# Designing a minibinder against a Myroides DinB-like protein

The starting design is a 63-residue minibinder that lays its first helix along a mostly helical face of the target, a DinB-like domain-containing protein from Myroides. All structures here are models, and every effect on binding is predicted from their interfaces, with nothing measured.

Target sequence: MSHLNYIKKAEGYKVEDALLNRIPVIVETLEEITKQNKWNFAYAEGKWTLKEVVQHLIDCERIFSYRALHIARQDTSILSGFDENIYVDNAKREDKGVSELVEEYVCLMKSIYFEFKGFTKDALALSNQVANYVVTVEEIGKIMYGHSLHHLDVIKERYLD

Starting design: LSKDQIDLLIKLTIQKIEAFAMMLEHFAENIGDDGVKQKMIDTVQSIKESMQQLADLVKERLS

Predicted complex (target, then binder):
């Protein structure tokens, strides 16, 4: 899925509204994972468990939040890409329970809402190169929204009954 | 449902209610009647305080 498709999912929304309003929708999916007892489930060999999918979401939120802050603060240093598979593989070595993981994710989403609510209109319009594309601060927030909702669709379609 | 599933579902429900309270407060800023706006904001703050008390009880149960 391209970053442009993620931005399109937030079309018509003020970015901080999208980042706030997604939270209960995401929590509802986490409730369904819990009800079905599927936190350690992967739909095929070599695929992430749902715990790993949520860890991936958390890692992406931190990186995207940092990129948004970096550009908003007019830091001119280079923003590199990252390898999501390396991140998930190394996160598997951590002994983090699902309850802690869920709490971390919700706290992070609340923090990101306040981050974007705090940016001025001028800061939201700033752009820079991120990996292989140019984006504004506002567009990074819309990518967070679209990326998280994309993964909710994957969870519902491939993991949940 | 196992005990662990029930405990996690309670925690998730509390977090969902807190998120809705944040949404209500956020949109209350758009209310034109300052009296109604302030009453709504005050009521939401009371809900948040009650949710914190509930979150504290859940931590005691889990400890």
């Amino acid at each position: 899925m391209s970053h442009l498709n993620y931005i399109k999912k937030a079309e018509g929304y003020k970015v901080e509204d999208a980042l706030l309003n997604r939270i209960p929708v995401i929590v509802e999916t986490l409730e369904e994972i819990t009800k079905q007892n599927k936190w350690n489930f992967a739909y095929a060999e070599g695929k992430w468990t749902l715990k790993e999918v949520v860890q991936h979401l958390i890692d992406c939120e931190r990186i995207f939040s940092y990129r948004a802050l970096h550009i908003a603060r007019q830091d001119t240093s280079i923003l590199s890409g990252f390898d999501e598979n390396i991140y998930v593989d190394n996160a598997k070595r951590e002994d983090k329970g699902v309850s802690e993981l869920v709490e971390e994710y919700v706290c992070l989403m609340k923090s990101i809402y306040f981050e974007f609510k705090g940016f001025t209109k001028d800061a939201l319009a700033l752009s820079n190169q991120v990996a292989n594309y140019v984006v504004t601060v506002e567009e990074i927030g819309k990518i967070m929204y679209g990326h998280s909702l994309h993964h909710l669709d994957v969870i519902k379609e491939r993991y949940l009954d | 449902l196992s005990k662990d599933q029930i405990d996690l579902l309670i925690k998730l429900t509390i977090q969902k209610i807190e998120a809705f309270a944040m949404m209500l407060e956020h949109f209350a800023e758009n209310i034109g009647d300052d009296g109604v706006k302030q009453k709504m904001i005050d009521t939401v703050q009371s809900i948040k305080e009650s949710m914190q008390q509930l979150a504290d009880l859940v931590k005691e149960r889990l400890s």

Near the beginning of the helix, binder Q5, L8 and L9 gather around target T34, while L12 rests on target V27, L30, E31 and V102. Farther along, binder M22, M23 and H26 surround target L20. Binder K11, K16, E18 and E29 form salt bridges with target E103, E31, K110 and K117, respectively. Each round is compared with the working design, the best so far.

## Along the binding helix

Round 1: What happens with L8->N and A19->L?

Prediction: The calculation strongly disfavors the pair and finds no reliable pose. Binder L8 lies against target T34 and S99, and A19 against I23. Asparagine may be too polar for the first site, or leucine too bulky for the second.

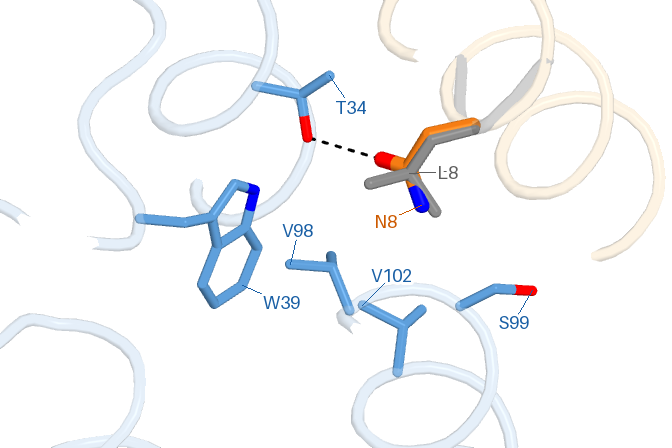
L8->N beside target T34, V98 and S99, with the old side chain gray, the new one orange and target residues blue. Only one of the repeated predictions is pictured each time, with dashes for its possible hydrogen bonds; the description keeps to bonds found in a majority of the models.

Round 2: How do K16->F and M22->Q fare?

Prediction: They are heavily disfavored, and the binder's placement becomes uncertain. Phenylalanine cannot keep K16's salt bridge to target E31. Glutamine brings a polar amide where M22 nestles among target L20, K110, Y113 and F114. Either could be costly.

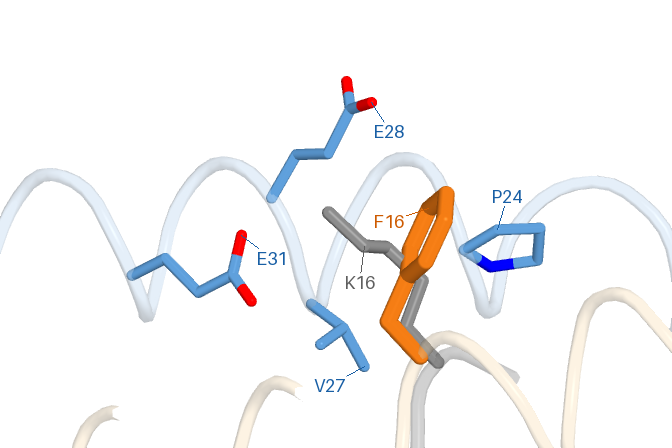
K16->F with target P24, V27, E28 and E31.

Round 3: What about the charge reversals K11->E and K16->D?

Prediction: These are strongly disfavored by the calculation, with no dependable pose. The lysines pair with target E103 and E31, so acids in their place probably turn attraction into repulsion.

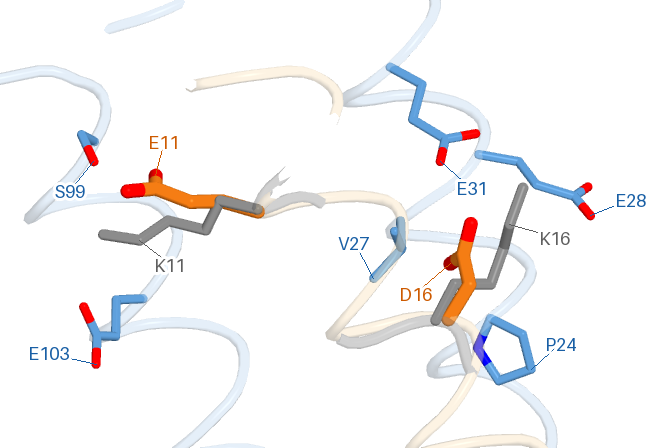
K16->D and K11->E laid onto the earlier design's pose, near target E31, S99 and E103.

Round 4: What follows from L12->G and F20->A?

Prediction: The variant is sharply disfavored and has no convincing fit. It removes the leucine covering target V27, L30, E31 and V102, along with the ring resting on P24. Glycine also tends to loosen helices.

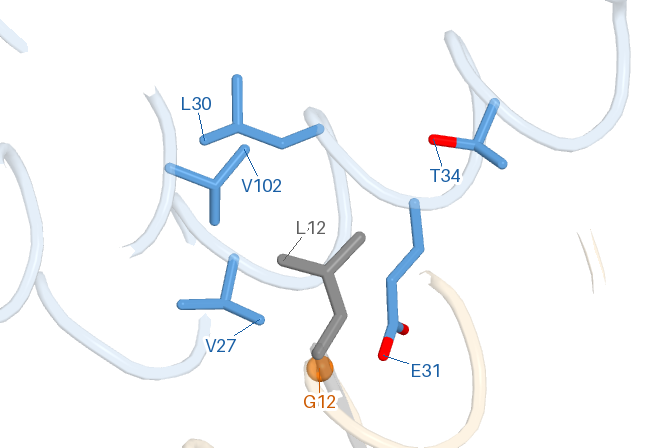
L12->G with target V27, L30, E31 and V102.

Round 5: How does the helix take L8->I and M23->P?

Prediction: The calculation disfavors them by a wide margin and settles on no pose. Binder M23 touches target L20, N21 and P24, and proline there would likely disrupt the helix. That leaves the milder change beside target T34 hard to judge.

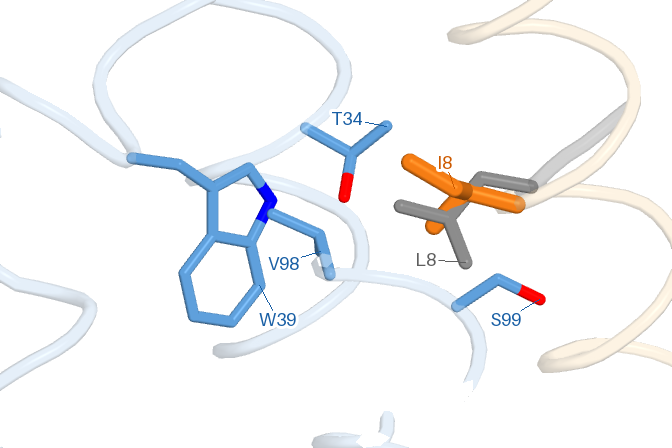
L8->I near target T34, W39, V98 and S99.

Round 6: What do L9->K and E29->D do?

Prediction: Together they are strongly disfavored, with no trustworthy pose. Binder L9 leans on target E31, T34 and K35, where a new lysine might be repelled by K35. Aspartate keeps E29's charge but may fall short of target K117.

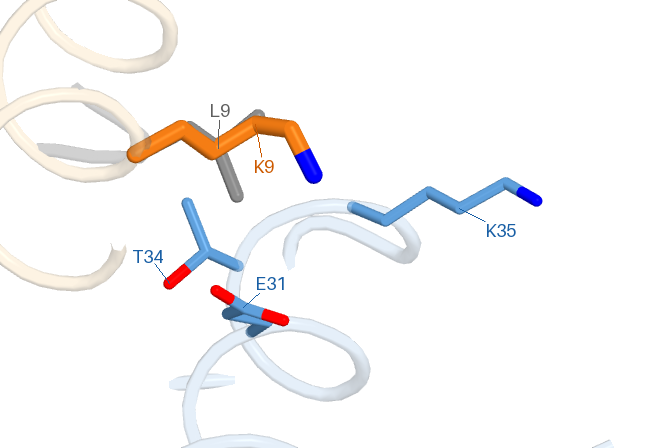
L9->K beside target E31, T34 and K35.

Round 7: And L8->S with K16->N?

Prediction: This pair is heavily disfavored, and its position on the target is unresolved. Short polar side chains plausibly lose both L8's packing against target T34 and K16's reach across P24, V27 and E28 to its partner E31.

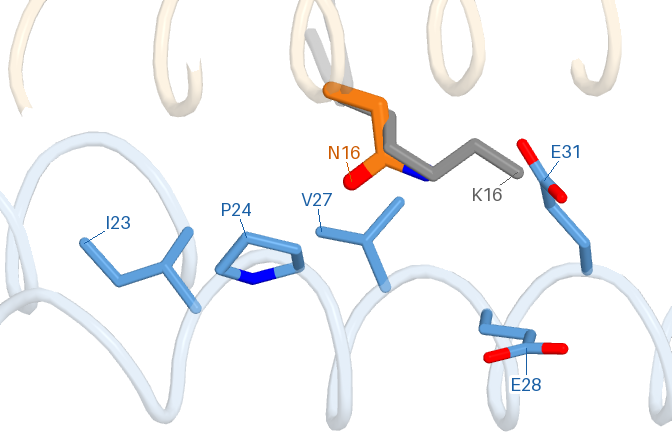
K16->N with target P24, V27, E28 and E31.

## Side chains facing the target's helices

Round 8: What comes of K11->R and L12->Q?

Prediction: The calculation disfavors them. Binder R11 only grazes target S99 and loses the E103 salt bridge. Q12 hydrogen-bonds to target T34 and the L30 backbone but gives up V27 and V102. The new polar bonds apparently do not cover these losses.

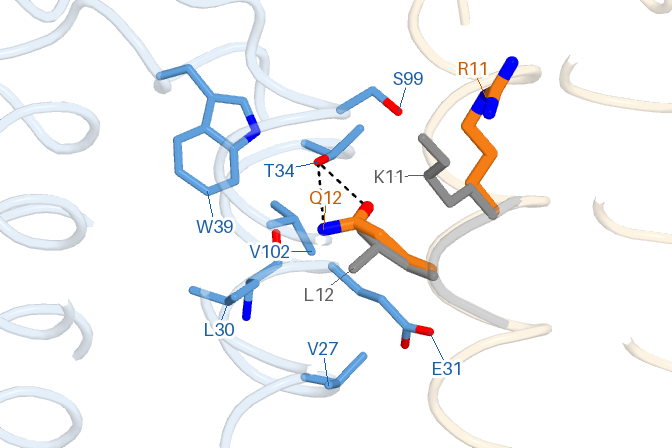
L12->Q and K11->R among target V27, L30, T34, S99 and V102.

Round 9: Where do E18->Q and M22->L leave the design?

Prediction: The calculation is about indifferent, so neither is kept. The salt bridge to target K110 disappears, while binder L22 still meets target L20, Y113 and F114. This suggests that the bridge is dispensable and that leucine can serve in this hydrophobic patch.

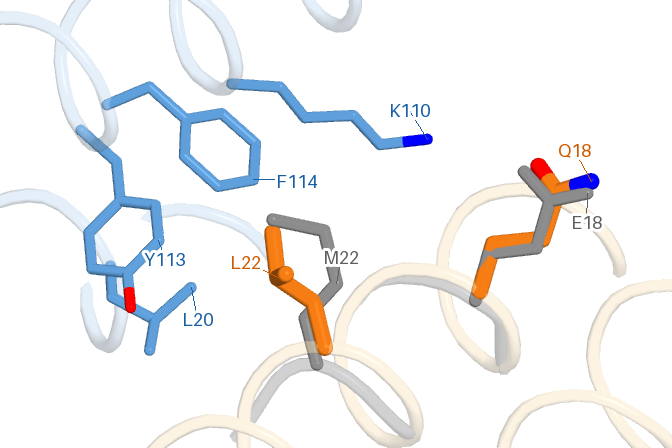
M22->L and E18->Q with target L20, K110, Y113 and F114.

Round 10: What is the effect of Q5->W and L12->V?

Prediction: They are strongly disfavored, and no credible pose emerges. Tryptophan replaces the amide that hydrogen-bonds to the backbone of target T34. Valine is shorter than leucine and less suited to a helix, so it may cover target V27 and V102 poorly.

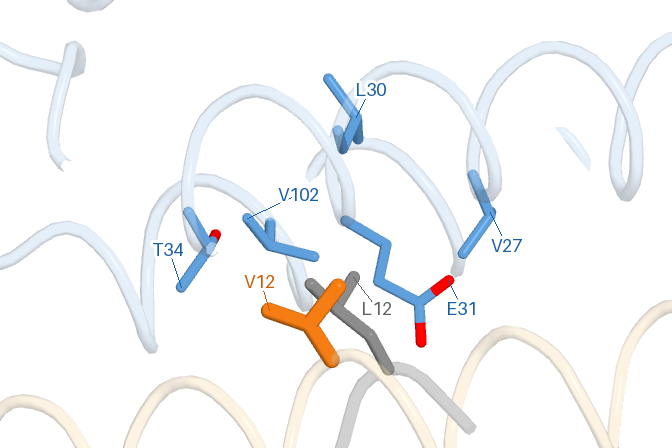
L12->V facing target V27, L30, E31 and V102.

Round 11: How do Q15->L and F20->Y compare?

Prediction: The pair is favored by the calculation, and both enter the working design. Binder L15 still touches target V106, and Y20 still rests on P24. Leucine plausibly suits the nonpolar valine better than glutamine does, though the credit cannot be divided. Elsewhere, binder Q5 gains a hydrogen bond to the target K35 backbone, A19 reaches P24, and L8 trades S99 for V98.

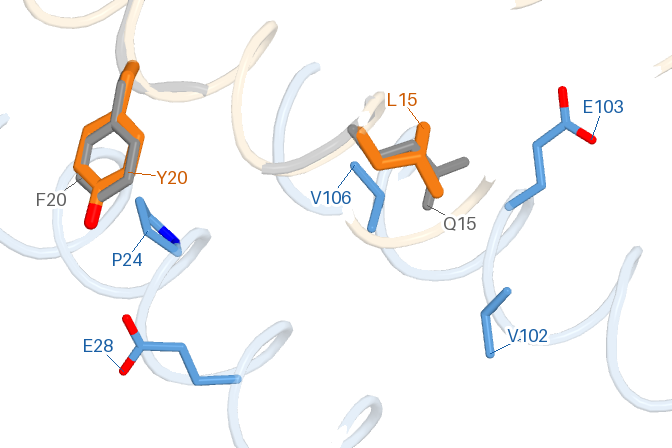
Q15->L and F20->Y near target P24, V102 and V106.

Round 12: What happens with L12->Y and L15->Y?

Prediction: The two tyrosines are disfavored. Both touch more of the target: Y12 adds hydrogen bonds to T34 and the L30 backbone, and Y15 spreads onto V27, V102 and E103. However, binder Q5 loses its hold on target T34 and K35, perhaps because the rings displace that end of the helix.

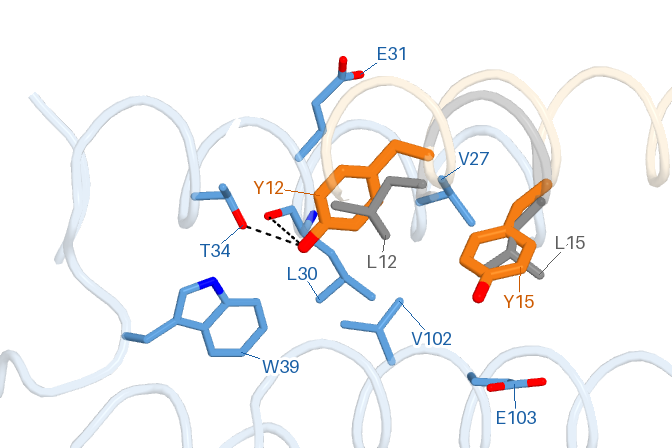
L12->Y and L15->Y among target V27, L30, T34, V102 and E103.

Round 13: What about L12->A and Y20->W?

Prediction: The calculation disfavors this combination. Binder A12 retains only target E31, leaving V27, L30 and V102, while W20 simply keeps the contact with P24. The lost hydrophobic packing is the likelier cause, even though binder L8 now reaches V102.

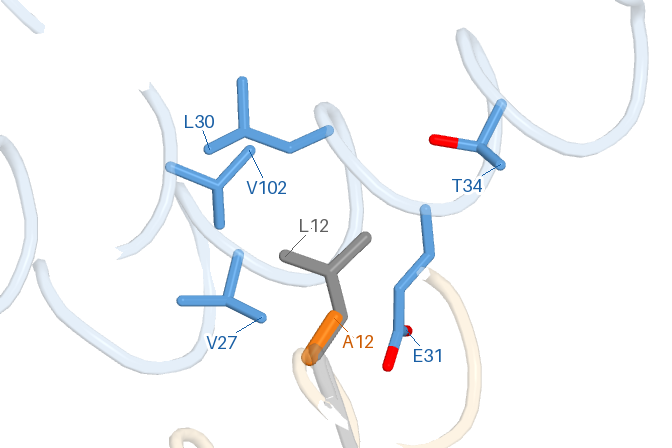
L12->A with target V27, L30, E31 and V102.

## The helix edges and neighboring positions

Round 14: How do K11->V and I41->E fare?

Prediction: They are neither favored nor disfavored to any real degree, and the working design stands. Binder V11 hardly reaches target S99 and cannot pair with E103, but binder K59 takes up that salt bridge, possibly compensating. Position 41, on the second helix, has no lasting target contact before or after.

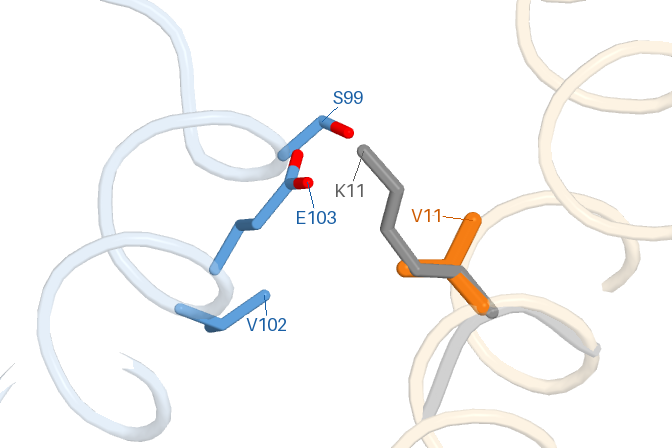
K11->V near target S99, V102 and E103.

Round 15: What follows from L9->A and L12->A?

Prediction: The calculation strongly disfavors them and cannot place the binder with confidence. These leucines, one turn apart, cover the target from V27 to K35. A12 retains a pose in round 13, so shortening L9 as well probably removes too much packing.

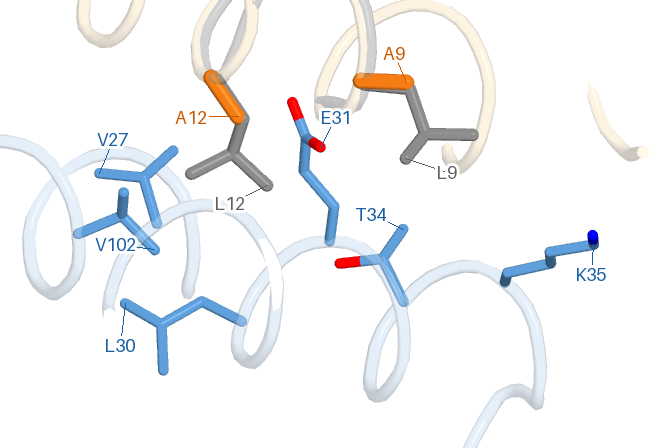
L12->A and L9->A facing target V27, L30, E31, T34 and K35.

Round 16: What do L8->S and K11->R do?

Prediction: The pair is disfavored by the calculation. In the working design, L8 sits against target T34, W39 and V98, whereas serine just brushes T34. Binder R11 keeps the E103 salt bridge but drops the S99 hydrogen bond. Lost leucine packing seems the larger cost, although arginine may contribute.

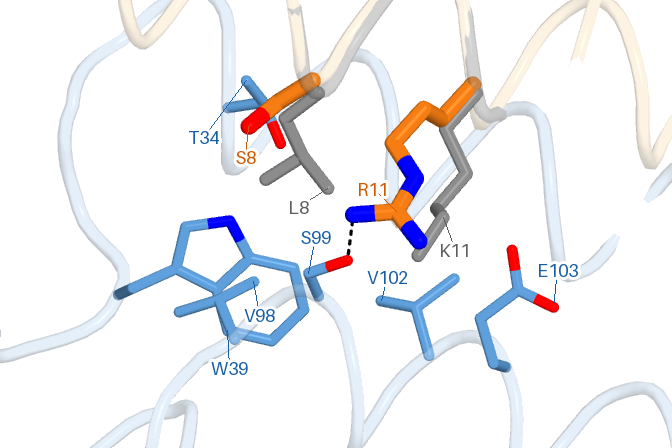
L8->S and K11->R with target T34, W39, V98, S99 and E103.

Round 17: Where do K11->M and L15->I lead?

Prediction: The result is essentially unchanged, and neither replacement is carried forward. Binder M11 lies against target S99 and V102, I15 keeps V106, and binder K59 again pairs with E103. Binder L12 loses target V102 and M23 loses P24, so gains and losses may cancel.

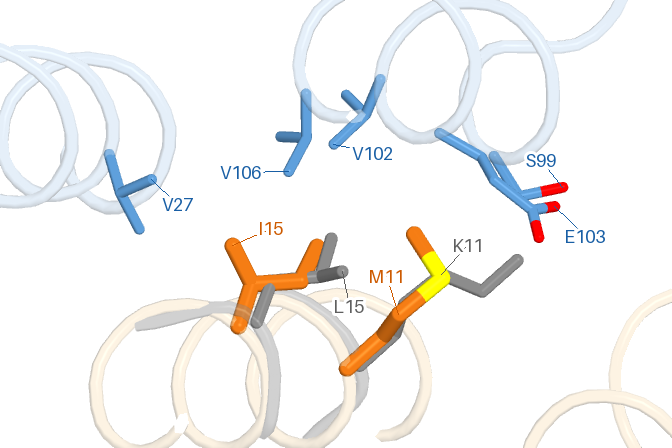
K11->M and L15->I near target S99, V102, E103 and V106.

Round 18: What is the effect of F27->Y and D33->E?

Prediction: The calculation strongly favors the pair, and both join the working design. Binder F27 scarcely touches target N21, but tyrosine, with its added hydroxyl, hydrogen-bonds to it. In the binder's loop, D33 has no steady partner, whereas the longer glutamate forms a salt bridge with target K14. Both plausibly extend the interface while preserving its core, though neither is tested alone.

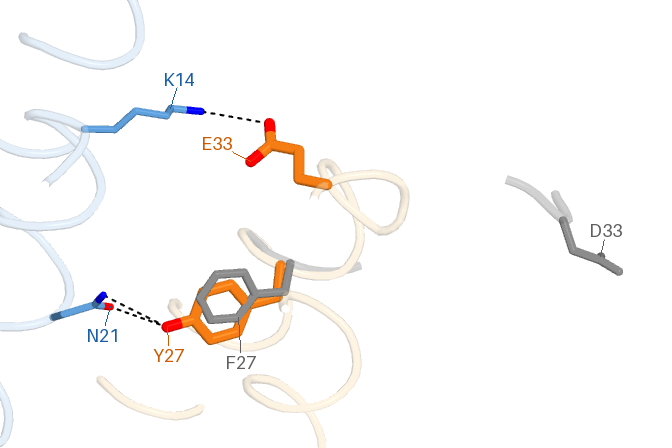
F27->Y and D33->E with target N21 and K14.

## The whole interface

The best design overall carries Q15->L, F20->Y, F27->Y and D33->E. The calculation strongly favors it over the start, and its predicted interface is confident.

Final design: LSKDQIDLLIKLTILKIEAYAMMLEHYAENIGEDGVKQKMIDTVQSIKESMQQLADLVKERLS

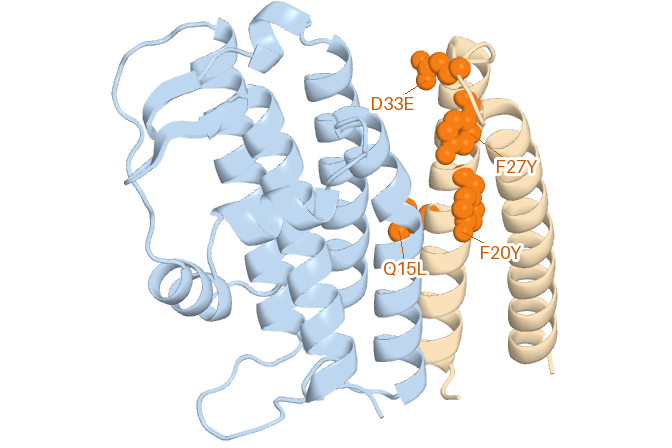
The final complex, with the target pale blue, the binder pale orange and side chains that differ from the start as orange spheres.

The predictions favor an unbroken helix with leucines at binder positions 8, 9 and 12, covering the target around V27, L30, T34 and V102. Every variant that replaces one is disfavored, though always alongside a second change. Leucine or isoleucine suits position 15 against target V106, methionine or leucine suits position 22 against L20, Y113 and F114, and the favored design has tyrosine at 20 over P24.

Around this core, the modelled interface keeps binder Q5 on the target T34 and K35 backbone, K16 paired with E31, H26 bonded to D17 and Y113, and E29 paired with K117. It adds binder Y27 and E33, polar groups long enough to reach target N21 and K14. Binder position 11 accepts valine or methionine when K59 takes over target E103, and E18's charge appears optional.

The predictions argue against small or polar replacements for the three leucines, tyrosines at both 12 and 15, acids facing target E31 and E103, and glycine or proline within the binding helix.